# Nanobody variants against a Bacillales DUF2750 protein

How can a binder cover a surface where greasy and charged side chains lie side by side? Burying hydrocarbon is generally favorable, but taking water away from a charge is costly unless a partner replaces it. A site formed by helix, strand and loop residues of a DUF2750 domain-containing protein from Bacillales poses this problem to a nanobody of 119 residues.

Target sequence: MKLIKQFILKRPAEKRLTYFYAMVVTDEQVWLLRDKNNGDLLLLEDEGEYHFLLPVWPSRSFAEIEAAKIDHNSYEAFNVPLTTFLDDILVDIENDRGIAVIFPNGKDSNIQSRDEIKEMIRNL

Starting nanobody: QGQLVESGGGLVQPGGSLRLSCADAGSTSSLTSMAWYRQAPGKERELVARIGFRGSAKYADFVKGRFTISRDNAKSTLYLQMNSLKPEDTAMYYCARKDLFEGEANTYWGQGTRVTVSA

This is the structural model for those sequences.
């Protein structure tokens, strides 16, 4: 029952990125994590040039799988429309020197800018 | 409806200034986009300024640097500093909050505060 999800999670970041785009174009929704107690968006520290990373997932179940790995019972998944993600959330995140990290699995991931996401969606 | 209450409107001469406030008693400090809209008699409601949950601001073209939107998350209050006011700024000004954590975007509106710019 969850073997297919585990297979997808173990694929390389580039394959998970392709899967992410296919899902969000179809569903027009992006999944994120927030703190259950105060509702704050989960952001990850970046070792590199960004102040922080915003992790996003293609579905609730994938976000929930990763929430359980990070901290049991501290985070919950929620969704936003793709347009809200691109035009509200990412605009504000990038103005504060953050960036999206797509479909992380605890091992690797791809970083994508708002412009890169818009370009990719336009070419699908 | 979330409890958005605008204040600070009034009568002011052209070239004057006003500071609008919007108290948001129902808000947590997190994932919201907030905005000021205005509506003059006989016209459609239009965006004046918007501010994101991390402080990024956008303005309508007609603002041309005269207005500044800001938010104080500790006080759950949204502000609009309006300088160099013109008669065409006369309108009812509305505070709006968009909760960014729902699959369907919900926008909550205040009751409005009237701004009149007249000699």
């Amino acid at each position: 029952m969850k073997l297919i999800k585990q297979f997808i999670l173990k694929r390389p970041a580039e394959k998970r990125l392709t899967y992410f785009y296919a899902m969000v174009v179809t569903d027009e929704q992006v999944w994120l994590l927030r703190d259950k107690n105060n509702g704050d968006l989960l952001l990850l520290e970046d070792e590199g040039e960004y102040h922080f990373l915003l992790p996003v997932w293609p579905s609730r179940s994938f976000a929930e799988i990763e929430a359980a790995k990070i901290d049991h019972n501290s985070y919950e998944a929620f969704n936003v429309p793709l347009t809200t993600f691109l035009d509200d959330i990412l605009v504000d995140i990038e103005n504060d020197r953050g960036i999206a990290v797509i479909f992380p699995n605890g091992k690797d991931s791809n970083i994508q800018s708002r412009d890169e996401i818009k370009e990719m969606i336009r070419n699908l | 409806q979330g409890q958005l209450v605008e204040s600070g409107g009034g009568l002011v001469q052209p070239g004057g200034s006003l500071r609008l406030s919007c108290a948001d008693a129902g808000s947590t400090s997190s994932l919201t986009s907030m905005a000021w809209y205005r509506q003059a008699p006989g016209k459609e409601r239009e965006l004046v300024a918007r501010i994101g949950f991390r402080g990024s601001a956008k303005y309508a073209d007609f603002v041309k640097g005269r207005f500044t939107i800001s938010r104080d998350n500790a006080k759950s209050t949204l502000y609009l500093q309006m300088n160099s006011l013109k008669p065409e700024d006369t309108a009812m000004y509305y505070c709006a909050r968009k909760d960014l954590f729902e699959g369907e975007a919900n926008t909550y509106w205040g009751q409005g505060t009237r701004v009149t710019v007249s000699a």

All structures and binding effects described here are computed predictions, and none is measured. Numbering runs sequentially along each chain and follows no antibody scheme. Every change is in the nanobody, whose binding loops are CDR1, CDR2 and CDR3, and each mutant is made from and compared with the best design so far.

## Gly52Arg

Gly52 lies in CDR2, and its contacts are unknown because the starting design cannot be placed reliably on the target. What happens when a long, positive arginine replaces it?

Prediction: The mutant is less likely to bind, by the model, and Gly52 stays. It has no reliable placement either, so contacts cannot explain the difference.

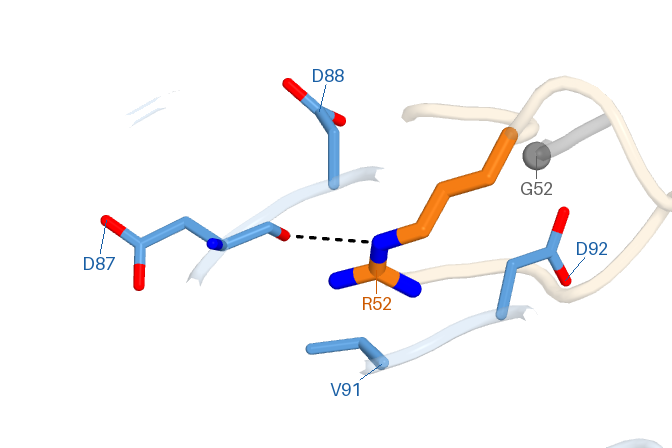
Gly52Arg is shown with the old residue in gray, the new one in orange, and target Asp87, Asp88, Val91 and Asp92 in blue. These views use one predicted model apiece and draw its polar contacts as dashes; some don't hold up in repeat predictions, and the text doesn't count them.

## Ser56Leu

Ser56, also in CDR2, likewise has no assignable partners in the starting design. How does trading its small hydroxyl for a hydrophobic leucine affect the outlook?

Prediction: The modelled likelihood of binding is about the same, and the starting design is kept. Leu56 rests against target Val91, Asp92 and Asn95, with a backbone hydrogen bond to Asp92, but these contacts bring no clear advantage.

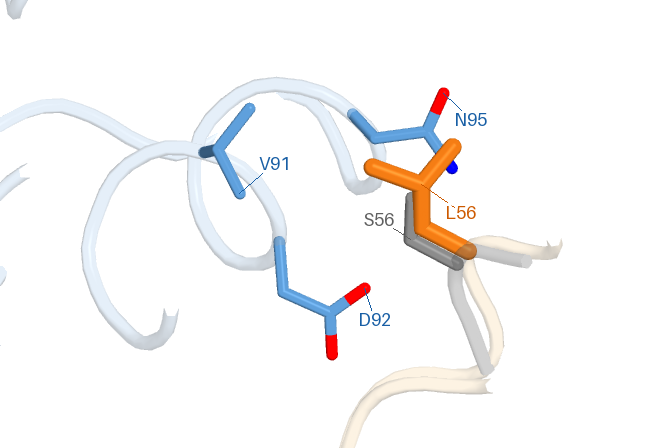
Ser56Leu appears beside target Val91, Asp92 and Asn95.

## Lys58Thr

Lys58 is a long, positive CDR2 residue whose contacts in the starting design are also unknown. What does a short, neutral threonine do here?

Prediction: By the model, this mutant is far more likely to bind, and it becomes the best design so far. The nanobody now has a defined position, yet Thr58 only grazes target Asn95. So little contact cannot explain the gain, which may come from removing the lysine's bulk or charge.

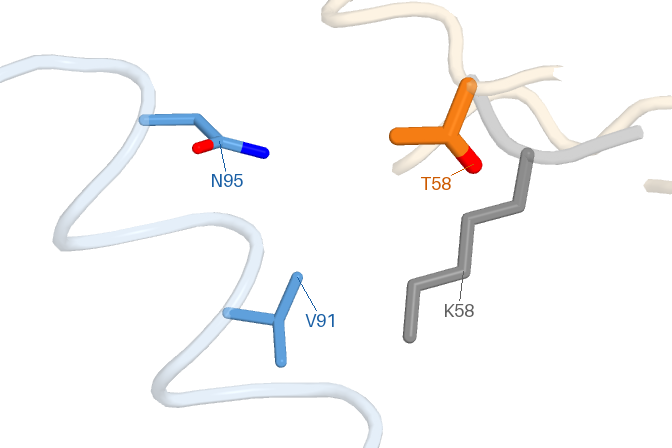
Lys58Thr is drawn with target Val91 and Asn95.

## Leu100His

With Thr58 carried forward, Leu100 in CDR3 lies against target Thr84, Asp88 and Ile89, all in helix. How does histidine's polar ring compare?

Prediction: Binding is less likely, by the model, so leucine stays. His100 touches target Thr84 and Ile89 but leaves Asp88. Elsewhere, nanobody Ser30 gains a hydrogen bond to the backbone of target Gly39, and the backbone of nanobody Gly103 gains one to target Gln29. A flat, polar ring probably suits this partly greasy spot less well than an aliphatic chain.

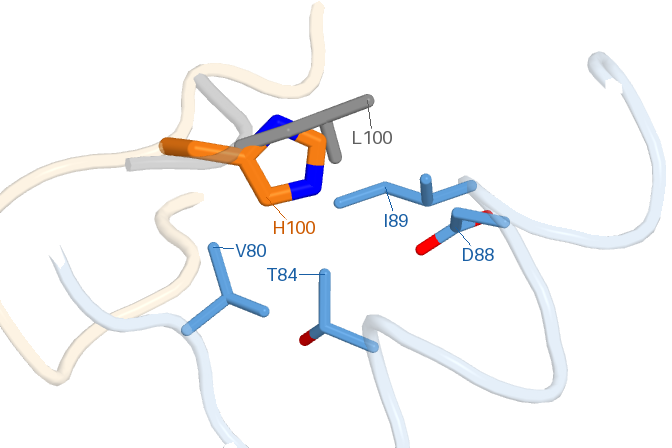
Leu100His is shown among target Val80, Thr84, Asp88 and Ile89.

## Ser30Gly

Ser30 in CDR1 forms a hydrogen bond with target Asp40, a loop residue. What follows when glycine removes the side chain?

Prediction: The model finds the mutant about as likely to bind, and the change is not kept. Gly30 has no lasting contact with the target. The serine's hydrogen bond seems to be worth little, perhaps because water serves the aspartate equally well.

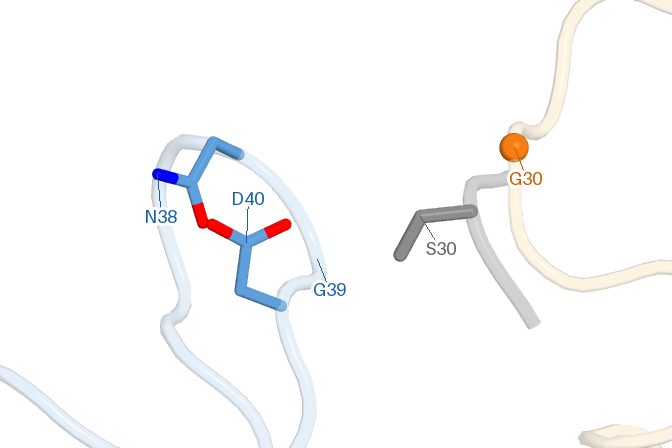
Ser30Gly appears with target Asn38, Gly39 and Asp40.

## Leu31Phe

Leu31 in CDR1 sits against the hydrophobic target residues Leu41 and Phe78. How does a larger, aromatic phenylalanine fare there?

Prediction: This mutant is less likely to bind, by the model, and Leu31 remains. Phe31 keeps both partners and also reaches target Ile89. The contacts alone do not explain the decline, though the rigid ring may fit the space less comfortably.

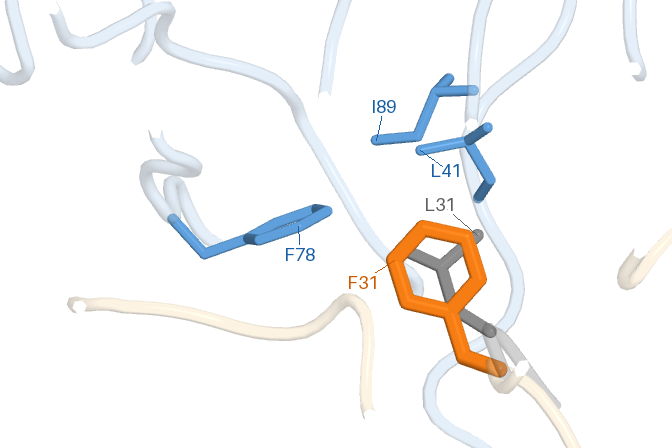
Leu31Phe is drawn beside target Leu41, Phe78 and Ile89.

## Leu100Val

Leu100 touches target Thr84, Asp88 and Ile89. What if this CDR3 side chain stays aliphatic but shortens to valine?

Prediction: The computed likelihood of binding hardly moves, and leucine is retained. Val100 meets target Val80 and Thr84, and nanobody Ser30 and Gly103 gain the same hydrogen bonds as in the histidine mutant. Both mutants give up the contact with target Asp88, so aliphatic character seems to matter more than that particular partner.

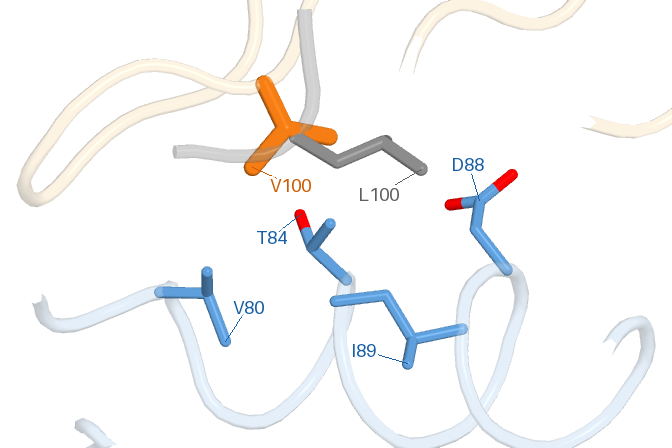
Leu100Val is shown with target Val80, Thr84, Asp88 and Ile89.

## Glu102Trp

Glu102 in CDR3 only brushes target Arg34, Phe78 and Asn79, all in strands. What is the effect of a broad tryptophan ring in its place?

Prediction: The model rates binding as less likely, and the change is dropped. Trp102 spreads over target Gln29, Asn79, Val80 and Pro81, and forms a backbone-to-backbone hydrogen bond with Asn79. Meanwhile, nanobody Lys98 stops packing against target Asp88, which suggests that accommodating the ring disturbs another part of CDR3.

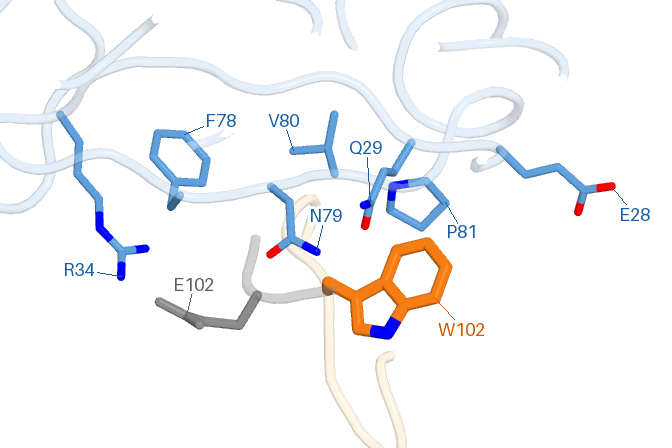
Glu102Trp appears with target Glu28, Gln29, Arg34, Phe78, Asn79, Val80 and Pro81.

## Phe53Leu

Phe53 in CDR2 nestles against target Leu41, Ile89, Asp92 and Ile93, and its backbone hydrogen-bonds to Asp92. How does leucine, hydrophobic but smaller, compare?

Prediction: The mutant is far less likely to bind, by the model, so Phe53 stays. The nanobody can no longer be positioned with confidence. Hydrophobicity alone appears insufficient, and the ring's size and flat shape probably anchor CDR2.

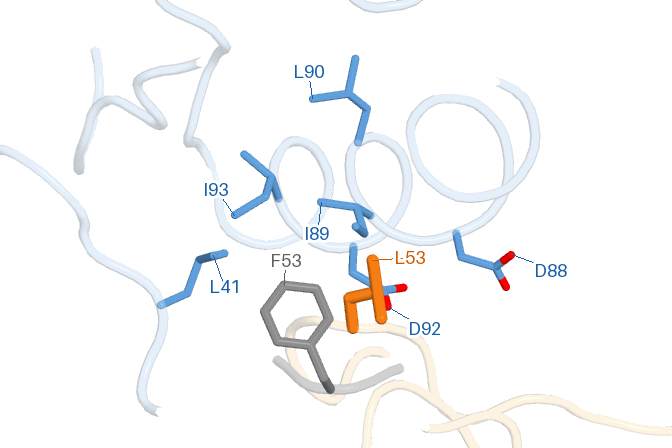
Phe53Leu is laid onto the earlier design's pose, with target Leu41, Asp88, Ile89, Leu90, Asp92 and Ile93.

## Ala105Met

Ala105 in CDR3 rests on target Thr84. What happens when its methyl group grows into a long, flexible methionine?

Prediction: Modelled binding becomes far less likely, and alanine is kept. Met105 still touches target Thr84, but nanobody Leu100 trades target Thr84 and Asp88 for Phe78 and Val80. Nanobody Ser30 also gains a hydrogen bond to the backbone of target Gly39. The added bulk plausibly shifts CDR3 from its seat on the helix.

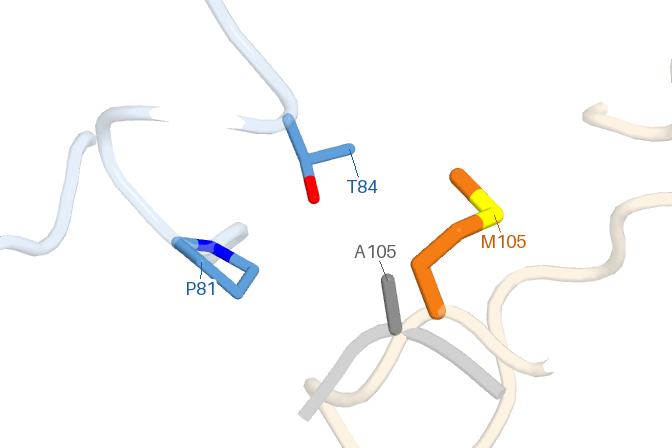
Ala105Met is drawn next to target Pro81 and Thr84.

## Ser29Asp

Ser29 in CDR1 makes no persistent contact with the target. Does a negatively charged aspartate alter the picture?

Prediction: Binding is more likely, by the model, and Asp29 joins Thr58 in the best design so far. The aspartate forms a salt bridge with target Arg34, while nanobody Leu100 loses contact with target Thr84. Giving the arginine an oppositely charged partner is the likely source of the gain.

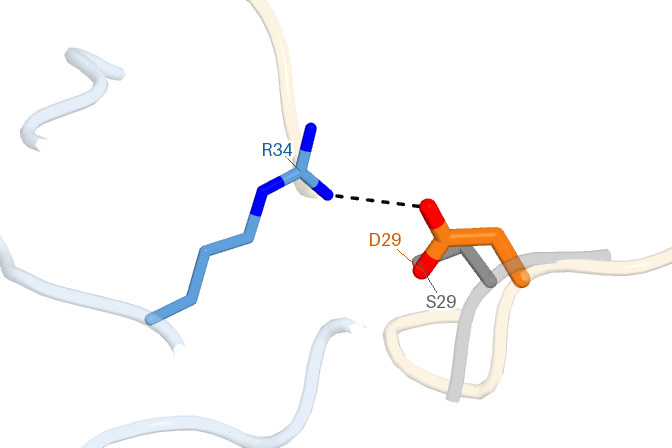
Ser29Asp is shown with target Arg34.

## Phe53Asn

Phe53 still contacts target Leu41, Ile89, Asp92 and Ile93, with its backbone bonded to Asp92. What does asparagine, a small amide able to form hydrogen bonds, do at this CDR2 position?

Prediction: By the model, the mutant is far less likely to bind, and it is set aside. No dependable arrangement of the complex emerges. Like leucine, asparagine presumably cannot fill the ring's space, and it also offers polar atoms to a largely hydrophobic patch.

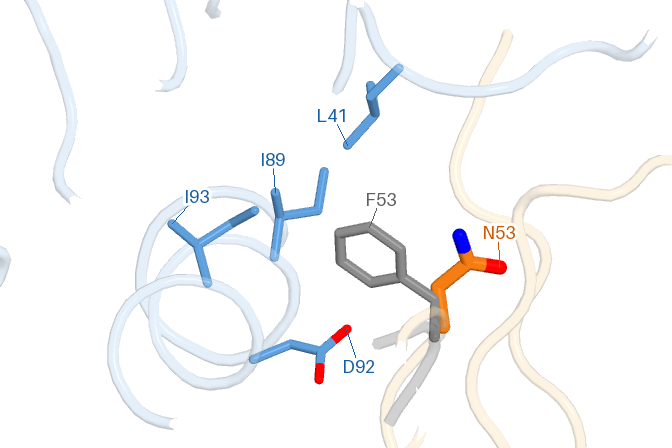
Phe53Asn appears among target Leu41, Ile89, Asp92 and Ile93.

## Glu102Gly

In the best design so far, Glu102 lightly touches target Asn79, Val80 and Pro81. What follows if this CDR3 side chain is removed altogether?

Prediction: The model judges this mutant more likely to bind, so Gly102 is carried forward. Its backbone hydrogen-bonds to that of target Asn79, replacing a bond made by nanobody Gly103. Tryptophan also removes the charge and makes this bond, so neither feature explains the gain alone. Glycine's small size and flexibility may let the loop meet the strand with less strain.

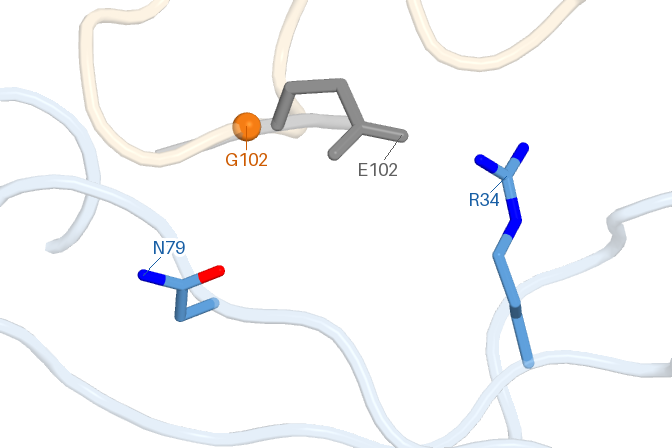
Glu102Gly is drawn with target Arg34 and Asn79.

## Phe101Lys

Phe101 in CDR3 leans on target Phe78, pairing aromatic side chains. How does a flexible, positive lysine behave there?

Prediction: Binding is far less likely in the model, and Phe101 is retained. Lys101 lies along target Phe78 and Arg34, bringing its charge close to the arginine's. Repulsion and the loss of aromatic packing probably both contribute.

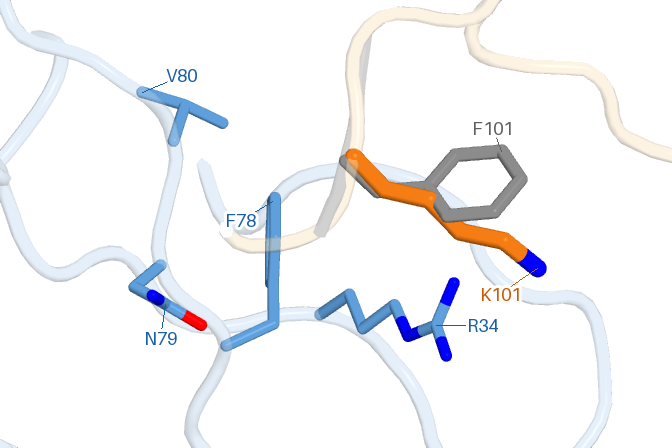
Phe101Lys is shown beside target Arg34, Phe78, Asn79 and Val80.

## Leu100Tyr

Leu100 now sits against target Asp88 and Ile89. What comes of placing tyrosine, a large ring tipped with a hydroxyl, at this CDR3 position?

Prediction: This mutant is far less likely to bind, by the model, and leucine stays. Tyr100 touches target Thr84 and Asp88 but not Ile89. Nanobody Phe101 loses target Phe78, nanobody Ala105 loses target Pro81, and hydrogen bonding to target Asn79 passes from nanobody Gly102 to Gly103. Nanobody Arg54 gains contact with target Ile93. The ring seems to displace the loop, consistent with histidine faring poorly and valine being tolerated.

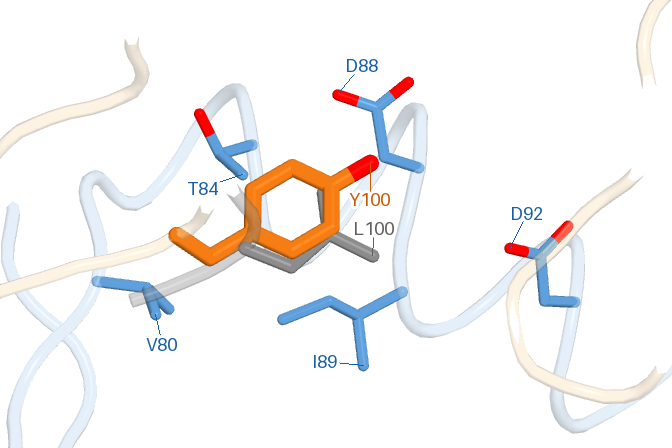
Leu100Tyr appears with target Val80, Thr84, Asp88, Ile89 and Asp92.

## Phe53Val

Phe53 covers target Leu41, Ile89, Asp92 and Ile93 and keeps its backbone bond to Asp92. How does a compact, branched valine perform in this part of CDR2?

Prediction: The computed chance of binding is far lower, and the change is not adopted. As with leucine and asparagine, the nanobody's placement becomes uncertain. This supports the inference that the patch needs more surface than these smaller side chains supply.

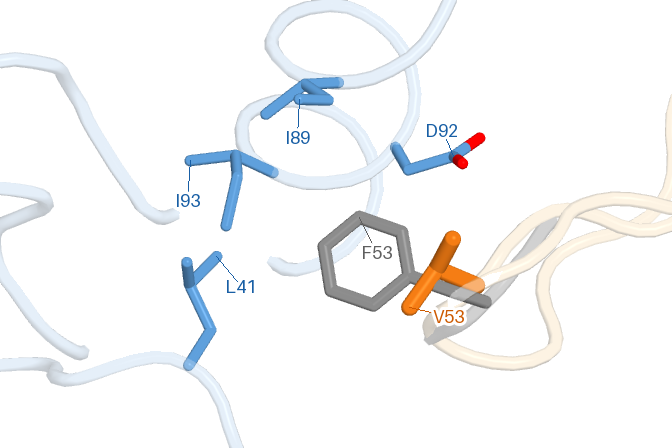
Phe53Val is overlaid on the earlier design's pose, with target Leu41, Ile89, Asp92 and Ile93.

## Ser30Arg

Ser30 in CDR1 now makes only glancing contact with target Asp40. What does a positive arginine do near this acidic residue?

Prediction: The mutant is about as likely to bind, by the model, and serine remains. Arg30 finds no steady partner on the target. Together with the glycine result, this suggests that position 30 contributes little.

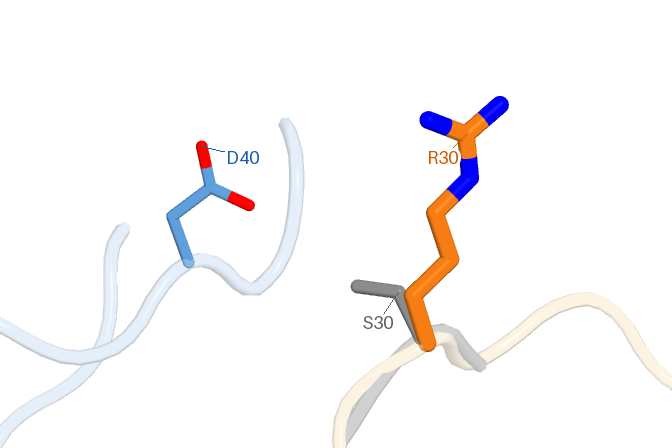
Ser30Arg is drawn with target Asp40.

## Ser29Asp + Lys58Thr + Glu102Gly

The best design overall carries these three changes. By the model, it is far more likely to bind than the starting design, and its interface is predicted with confidence.

Final nanobody: QGQLVESGGGLVQPGGSLRLSCADAGSTDSLTSMAWYRQAPGKERELVARIGFRGSATYADFVKGRFTISRDNAKSTLYLQMNSLKPEDTAMYYCARKDLFGGEANTYWGQGTRVTVSA

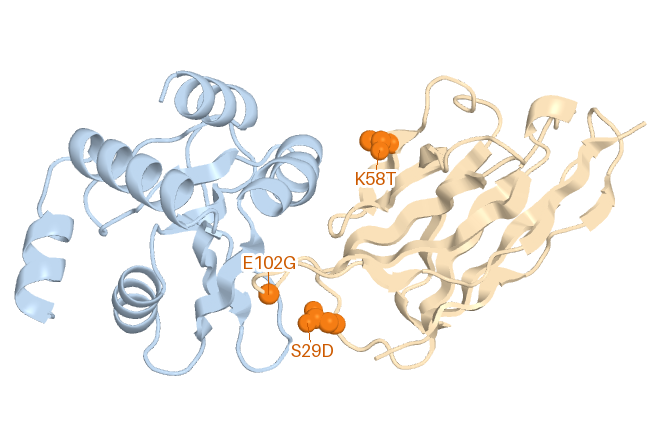
The whole final complex shows the target in pale blue and the nanobody in pale orange, with side chains that differ from the start as orange spheres.

## What this target wants from a binder

The predictions favor a hydrophobic center with closely fitted shapes. Nanobody Phe53 covers target Leu41, Ile89 and Ile93, and none of the smaller replacements tried can stand in for it. Target Phe78 is best met by nanobody Phe101 and Leu31, while position 100 suits a modest aliphatic side chain, leucine or valine.

Around that center, the modelled interface pairs opposite charges. Nanobody Asp29 meets target Arg34. On the acidic side, nanobody Arg50 pairs with target Asp88 and Asp92, nanobody Arg54 with target Asp96, and nanobody Lys98 with target Asp88, although no mutant tests these basic residues directly.

The predictions also favor small residues at several nanobody positions: threonine over lysine at 58, glycine at 102 and alanine at 105. Position 30 tolerates both changes tried. They disfavor rings at 31 and 100, bulk at 102 and 105, lysine at 101 beside target Arg34 and, at least in the starting design, arginine at 52. Extra contacts alone do not make predicted binding more likely, especially when they come at the expense of packing elsewhere in CDR3.